The target is a DUF4279 domain-containing protein from Bacillales.

Target sequence: MEKPTTNIRSYFCVFGDNFPLDEFTQKIAITPTETRTKGALYTIGKTQHESYTSSWTYEIDDQRTSDPTLQINELIDIFTNKVNIINHFKKKYKLQCKIAVILVFPETSGLFINQKLIKFAYDTDSEYDIDIYRDEI

Starting nanobody: EVQLVESGGGLVQPGGSLRLSCTASGMTKGFLGMGWYRQAPGNQRELAATISSNGGTNYADSVKGRFTISRDKNTVYLQMNSLKPEDTAVYYCHLLYHYPMIGPVDYWGQGTQVTVSS

Folding the sequences together gives this model.
Amino acid sequence: MEKPTTNIRSYFCVFGDNFPLDEFTQKIAITPTETRTKGALYTIGKTQHESYTSSWTYEIDDQRTSDPTLQINELIDIFTNKVNIINHFKKKYKLQCKIAVILVFPETSGLFINQKLIKFAYDTDSEYDIDIYRDEI
Amino acid sequence: EVQLVESGGGLVQPGGSLRLSCTASGMTKGFLGMGWYRQAPGNQRELAATISSNGGTNYADSVKGRFTISRDKNTVYLQMNSLKPEDTAVYYCHLLYHYPMIGPVDYWGQGTQVTVSS
């Protein structure tokens, strides 16, 4: 009857306790959408939140789509030619990476993770972190 | 900083209508959901109507068919028709947002009074 859609938001995050955020930004030549410094206080809602680690985040804005895997592909394409830079910093500063996916959908929906997405995660030792929300929130 | 700006409350006779609005200012990213919760004196805050970032809606049984929630970008509207004295409450705009590395966070407006009285 109705064609189901999903709202997707996704981000790539590099994080660690001893993370030279400005140097990373300069070397990777990508402006992050957000950075946080370990131990700094941030007002989130009505509370102060102390960051347990430093983080560098690039987030693609949300979109409604019947094919949410397309946004993840777009995210990965931004970083495909940056794997060596990412891995250099990861090794030198003991950093971790994740690819986060936030989904809002009305019913069971699929997320297809193709070999390109698997290869990028393998090459950068990244984990997928997928949060799924019901459309009735 | 994200702020919720509410408007549209007031005093109305039974059977009347009001339209509430809430704008999420200072937000540069998408939300998970927005909507309205209400609290009458001596009661717990309860859901009235919500709309998700995917457009799905959720209504309390007590307002179904009388209230309609809608969204235009970062603004949500609640059209309240056929108002009853039982709808008298403070109506709070609610925003659910996902922060990287933190997860979902709730934002609440200051509330707007709706009074249905003959």

Every structure and binding change described here is a computational prediction rather than an experimental observation.

Problem: The binder's Gly30 hydrogen-bonds through its backbone to target Arg9, and its Leu32 rests on target Tyr133. What do G30I and L32F, both in CDR1, do?

Solution: The modelled interaction gets much weaker, so the starting design stays. The variant has no reliable pose, leaving no contacts to show which mutation matters.

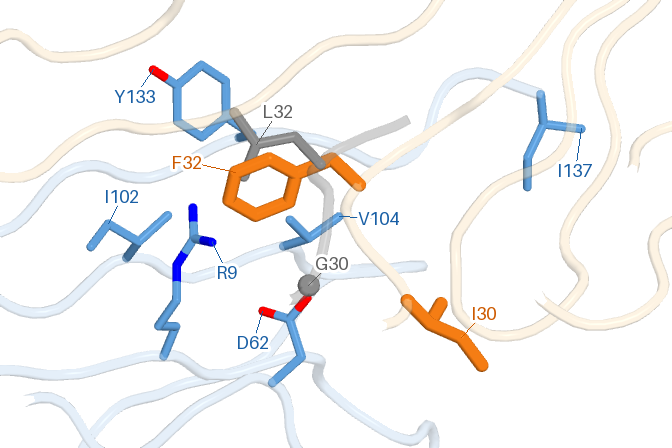
G30I and L32F near target Arg9, Asp62 and Tyr133, with old side chains gray, new ones orange and target residues blue. These views use one predicted model apiece and draw its polar contacts as dashes; the text follows the consensus of the predictions, so the two can differ.

Problem: Tyr97, in CDR3, only grazes target Arg9. What about Y97Q?

Solution: Predicted binding is essentially unchanged, and the mutation is dropped. Gln97 hydrogen-bonds to Arg9, but contacts lost at binder Asn54 and Pro104 may cancel the gain.

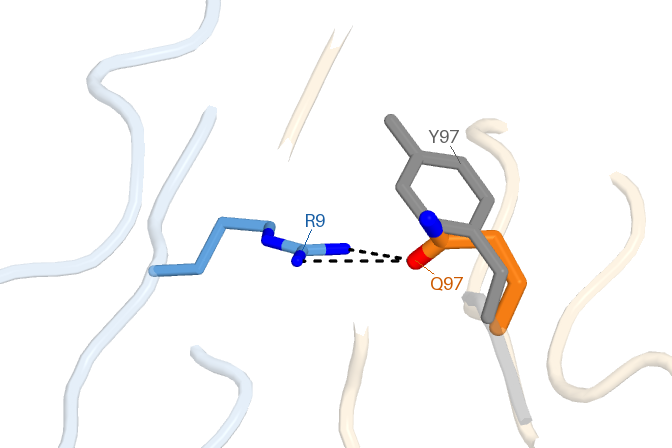
Y97Q beside target Arg9.

Problem: Binder Gly30 has its backbone bond to target Arg9, while Asn58 in CDR2 hardly reaches target Glu136. How do G30D and N58K fare?

Solution: They are predicted to strengthen binding, making this the best design so far. Asp30 keeps the Arg9 bond and lies against target Asp62, adding a backbone bond to it. Lys58 settles against Glu136, plausibly helped by their opposite charges. Binder Lys29 also gains contact with Arg9, while binder Thr50 loses its bond to target Ile137. Neither mutation can be credited alone.

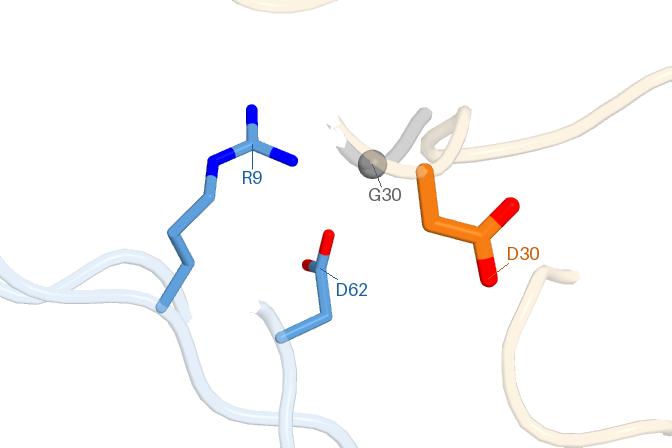
G30D with target Arg9 and Asp62.

Problem: Lys29 in CDR1 now lies against target Arg9, Glu59 and Asp61, forming a salt bridge with Asp61. What does K29Y do?

Solution: By the model, this variant is less likely to bind. Tyr29 keeps those neighbors and hydrogen-bonds to target Thr33, but a neutral ring cannot form the salt bridge, which probably explains the loss.

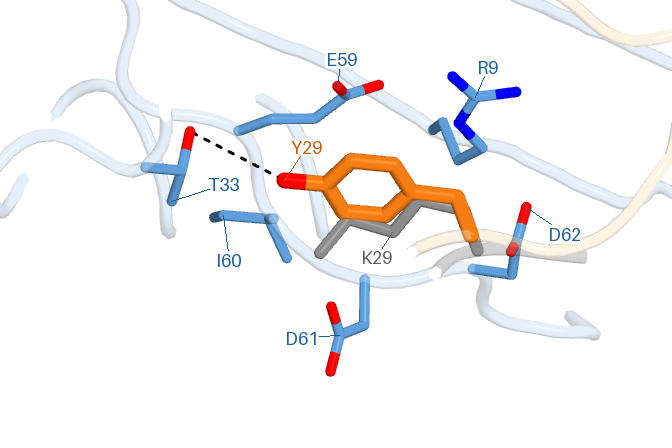
K29Y among target Arg9, Thr33, Glu59 and Asp61.

Problem: Binder Leu32 sits on target Tyr133, and Ile102 in CDR3 on target Arg36. What happens with L32Y and I102Y?

Solution: Predicted binding weakens sharply, and no dependable pose emerges. Either larger ring might crowd the interface, but this step cannot separate them.

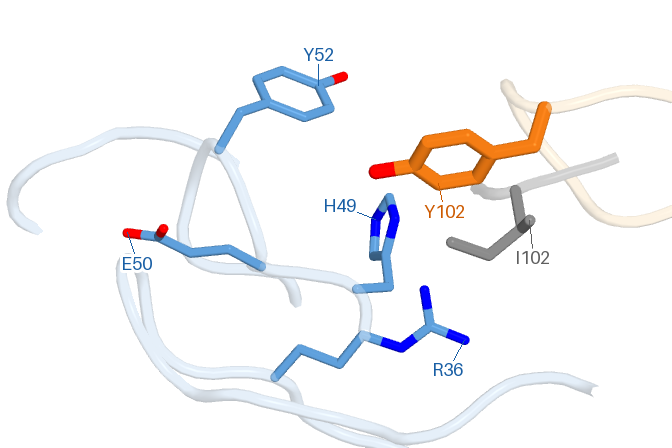
I102Y laid onto the earlier design's pose, near target Arg36, His49 and Tyr52.

Problem: Binder Gly33 skims target Ile137, and Ser53 in CDR2 lightly touches target Asn7, Arg64 and Val104. What follows from G33V and S53P?

Solution: The modelled interaction gets weaker. Pro53 rests on Asn7, while Val33 finds no lasting partner. Binder Lys29 switches its salt bridge from target Asp61 to Glu59, and binder Asp30 loosens against target Asp62, suggesting that the stiffer residues disturb CDR1.

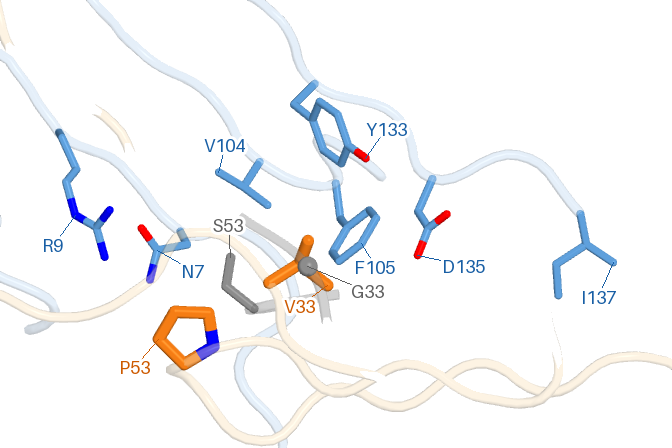
G33V and S53P near target Asn7, Val104 and Ile137.

Problem: This step pairs K29T with S53A, replacing the binder's salt-bridge partner for target Asp61 and the serine brushing target Asn7. What is the result?

Solution: The pair is predicted to weaken binding. Ala53 sits against Asn7, and Thr29 keeps lysine's neighbors without the salt bridge. As with K29Y, the missing charge is a likely cause.

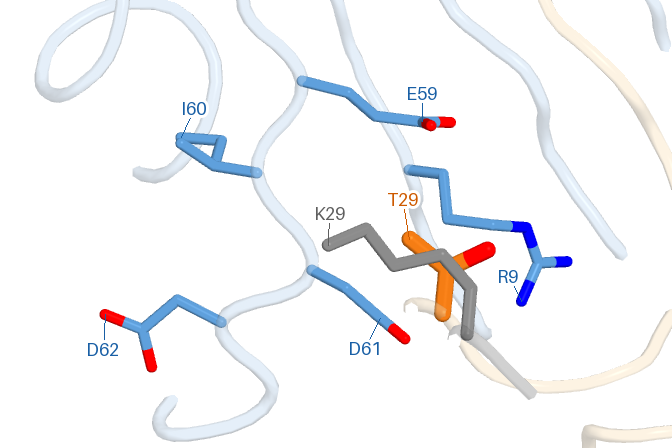
K29T beside target Arg9, Glu59 and Asp61.

Problem: What does L32Y do alone, changing only the binder leucine that rests on target Tyr133?

Solution: The design is far less likely to bind, by the model, and cannot be placed with confidence. L32Y therefore does this damage without I102Y. Every variant with a ring here has lost its pose, so the space may be too tight for one.

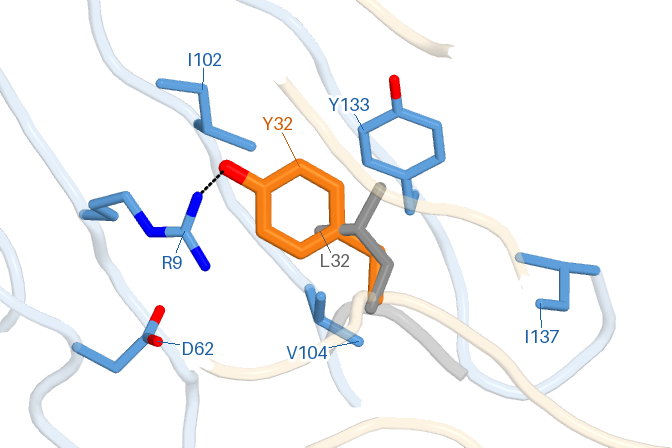
L32Y near target Ile102, Val104 and Tyr133.

Problem: Binder Asp30 makes backbone bonds to target Arg9 and Asp62, while binder Thr50 just reaches target Ile137. How do D30L and T50S compare?

Solution: The modelled interaction is much weaker than in the best design so far, with no trustworthy pose. A greasy leucine may suit those charged neighbors poorly, though T50S could contribute.

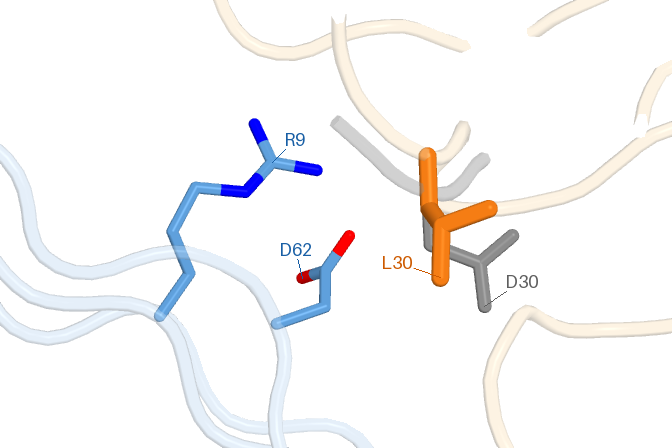
D30L with target Arg9 and Asp62.

Problem: Binder Lys29 pairs with target Asp61, and binder Lys58 lies against target Glu136. What if K29F and K58N replace both?

Solution: Predicted binding falls steeply. Phe29 holds no stable contact, and binder Asp30 loses its bond to target Asp62, although Asn58 still touches Glu136. Removing positive charges that face acidic residues is a plausible cause.

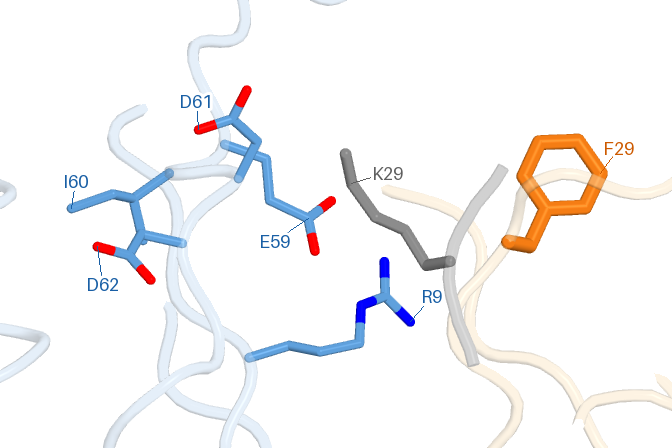
K29F near target Arg9, Glu59 and Asp61.

Problem: In CDR3, His98 hydrogen-bonds to target Arg9 and Asp131 and touches target Ile102, while Tyr107 bonds to the backbone of target Gly45. What do H98S and Y107M bring?

Solution: They are predicted to weaken binding greatly. Little Ser98 scarcely reaches the target, and Met107 rests on target Ile44 instead. The lost hydrogen bonds probably matter, though each mutation's share is unknown.

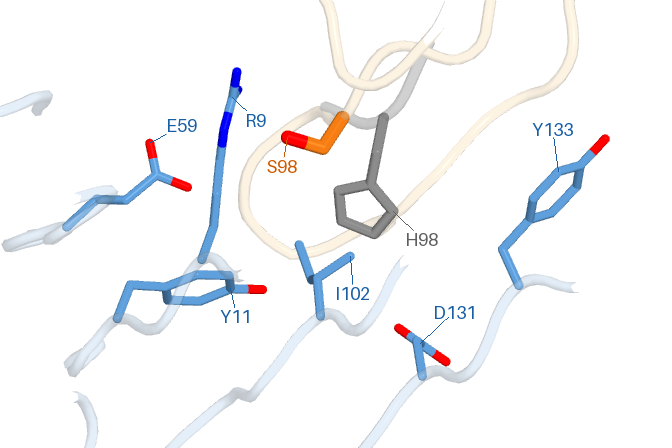
H98S among target Arg9, Glu59, Ile102 and Asp131.

Problem: Binder Asp30 bonds to target Arg9 and Asp62, and binder Thr50 grazes target Ile137. What about D30V with T50S?

Solution: By the model, binding becomes far less likely. Yet Val30 keeps the backbone bonds and Ser50 meets Ile137, so their contacts do not explain it. Binder Lys29 does shift, losing its packing against target Arg9 and Glu59 while forming a salt bridge to the latter.

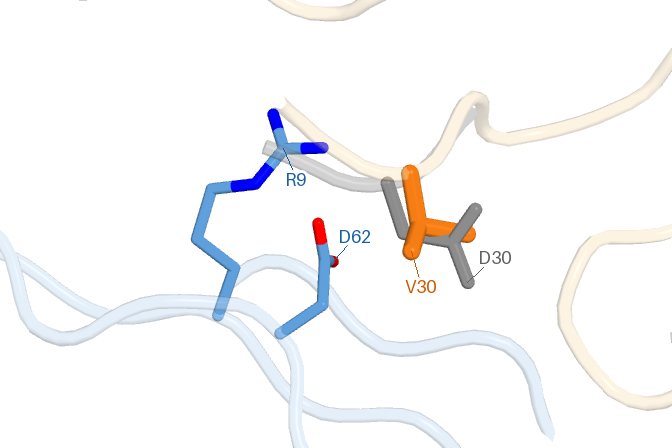
D30V beside target Arg9 and Asp62.

Problem: Met101 in CDR3 lies on target Cys13 and Phe15, its backbone bonded to target Tyr11. What happens when M101F joins T50M, at the threonine skimming target Ile137?

Solution: The modelled interaction gets far weaker. Phe101 keeps those contacts and adds target Thr53 and Ser55, and Met50 leans on Ile137. However, binder Asp30, Ser52 and Pro100 each lose some packing, so the added bulk may spoil the fit elsewhere.

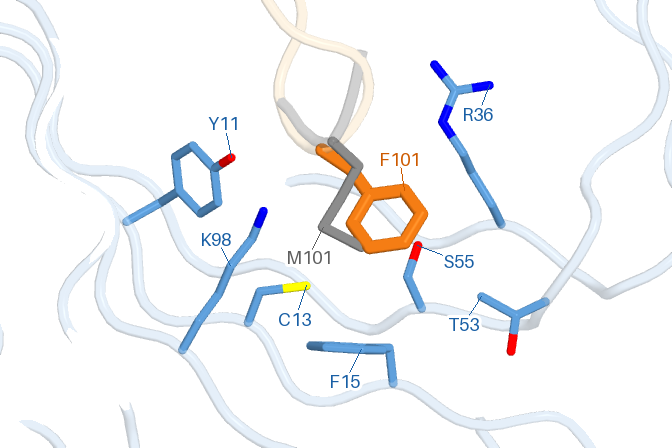
M101F among target Tyr11, Cys13, Phe15, Thr53 and Ser55.

Problem: Pro100 in CDR3 nestles against target Tyr11, Thr57 and Glu59, with a backbone bond to target Arg36. How does P100F fare?

Solution: This mutation alone is predicted to weaken binding severely, leaving no convincing pose. Proline's compact, rigid ring probably shapes the loop and fits where phenylalanine cannot.

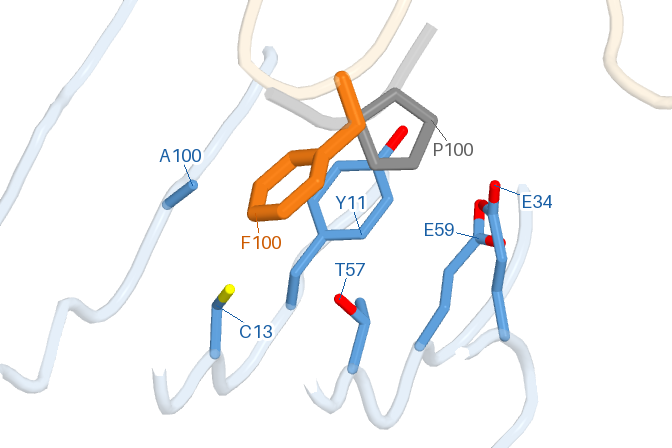
P100F near target Tyr11, Thr57 and Glu59.

Problem: Asn54 in CDR2 hydrogen-bonds with target Thr5 and Arg64 and touches target Val104. What does N54S change?

Solution: The modelled interaction gets stronger, and this becomes the best design so far. Ser54 bonds backbone to backbone with Thr5, sits against target Val104 and Pro106, and hydrogen-bonds to target Asp135. The shorter polar side chain seems to fit well enough to outweigh losing the Arg64 bond.

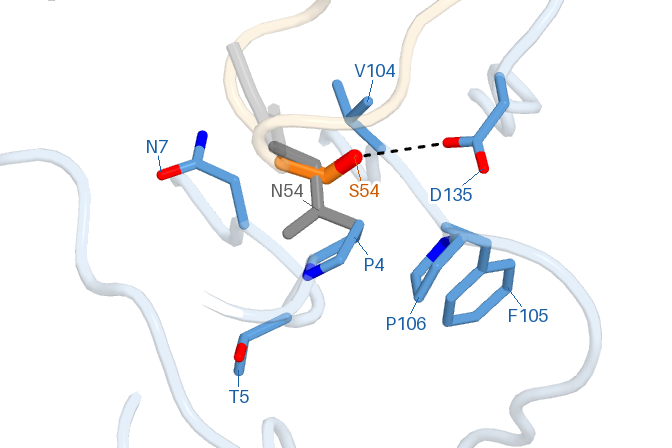
N54S among target Thr5, Val104, Pro106 and Asp135.

Problem: Binder Lys58 touches target Glu136, and Tyr99 in CDR3 covers target Ile44. What comes of K58Y and Y99V?

Solution: The variant is much less likely to bind, by the model. Tyr58 contacts target Lys94 instead, Val99 has no steady partner, and binder Tyr107 loses its bond to target Gly45. Losing either the charge or the ring's reach could be responsible.

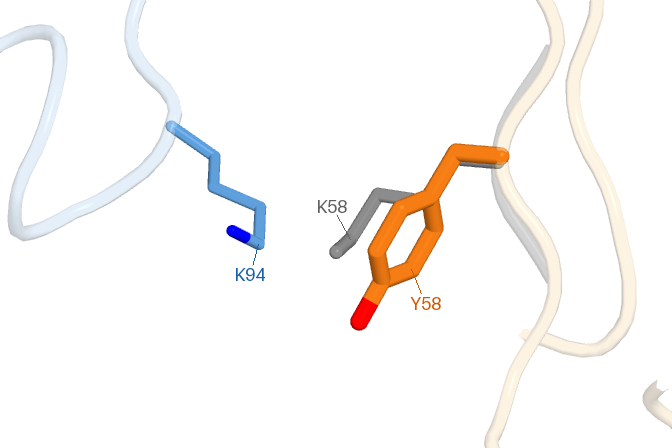
K58Y near target Lys94, with the old binder laid onto the new pose.

Problem: Binder Thr50 now has no stable target contact, while Val105 in CDR3 rests on target Ile44. What do T50I and V105A do?

Solution: Predicted binding stays about level, and neither mutation is kept. Ile50 reaches target Ile137, while the smaller Ala105 nearly lets go of Ile44. Gains and losses, here and elsewhere, may simply balance.

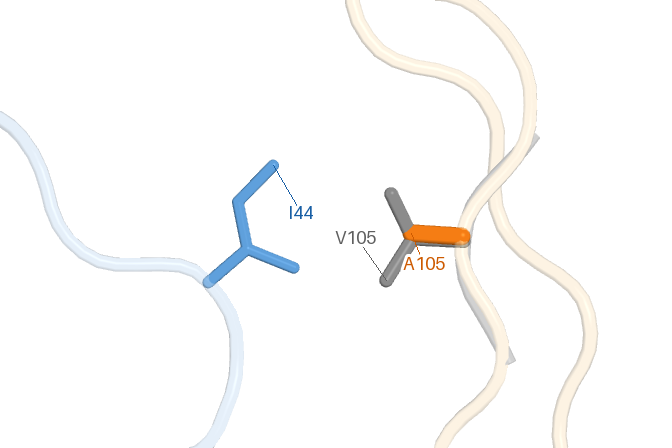
V105A beside target Ile44.

The best design overall carries G30D, N54S and N58K. It is predicted to bind more strongly than the starting nanobody, with moderate confidence in its modelled interface.

Final sequence: EVQLVESGGGLVQPGGSLRLSCTASGMTKDFLGMGWYRQAPGNQRELAATISSSGGTKYADSVKGRFTISRDKNTVYLQMNSLKPEDTAVYYCHLLYHYPMIGPVDYWGQGTQVTVSS

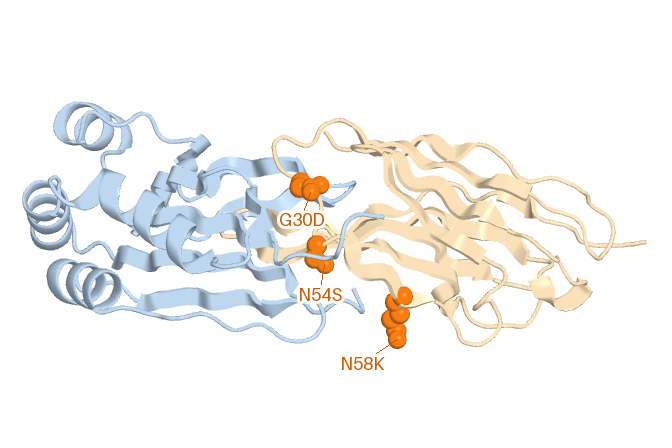
The whole final complex, with the target pale blue, the binder pale orange and the G30D, N54S and N58K side chains as orange spheres.

What does this target want from a binder? In CDR1, the predictions favor a positive Lys29 facing target Asp61, Asp30 rather than a hydrophobic residue beside target Arg9 and Asp62, and Leu32 on target Tyr133. In CDR2, they favor a small, polar Ser54 near target Thr5 and Asp135, and Lys58 against target Glu136. The evidence for Asp30 and Lys58 comes only from paired mutations.

In CDR3, the predictions favor keeping the original residues. His98 supplies hydrogen bonds to target Arg9 and Asp131, compact Pro100 fits against target Tyr11, and flexible Met101 lies on target Cys13 and Phe15. Binder Tyr99, Ile102 and Val105 give target Ile44 hydrophobic company, while binder Tyr107 bonds to target Gly45.

The model argues against aromatic rings at binder positions 32 and 100, and against removing the charge at position 29. It also warns against judging a mutation by its new contacts alone, since a larger side chain can touch more of the target while the predicted interaction as a whole gets weaker.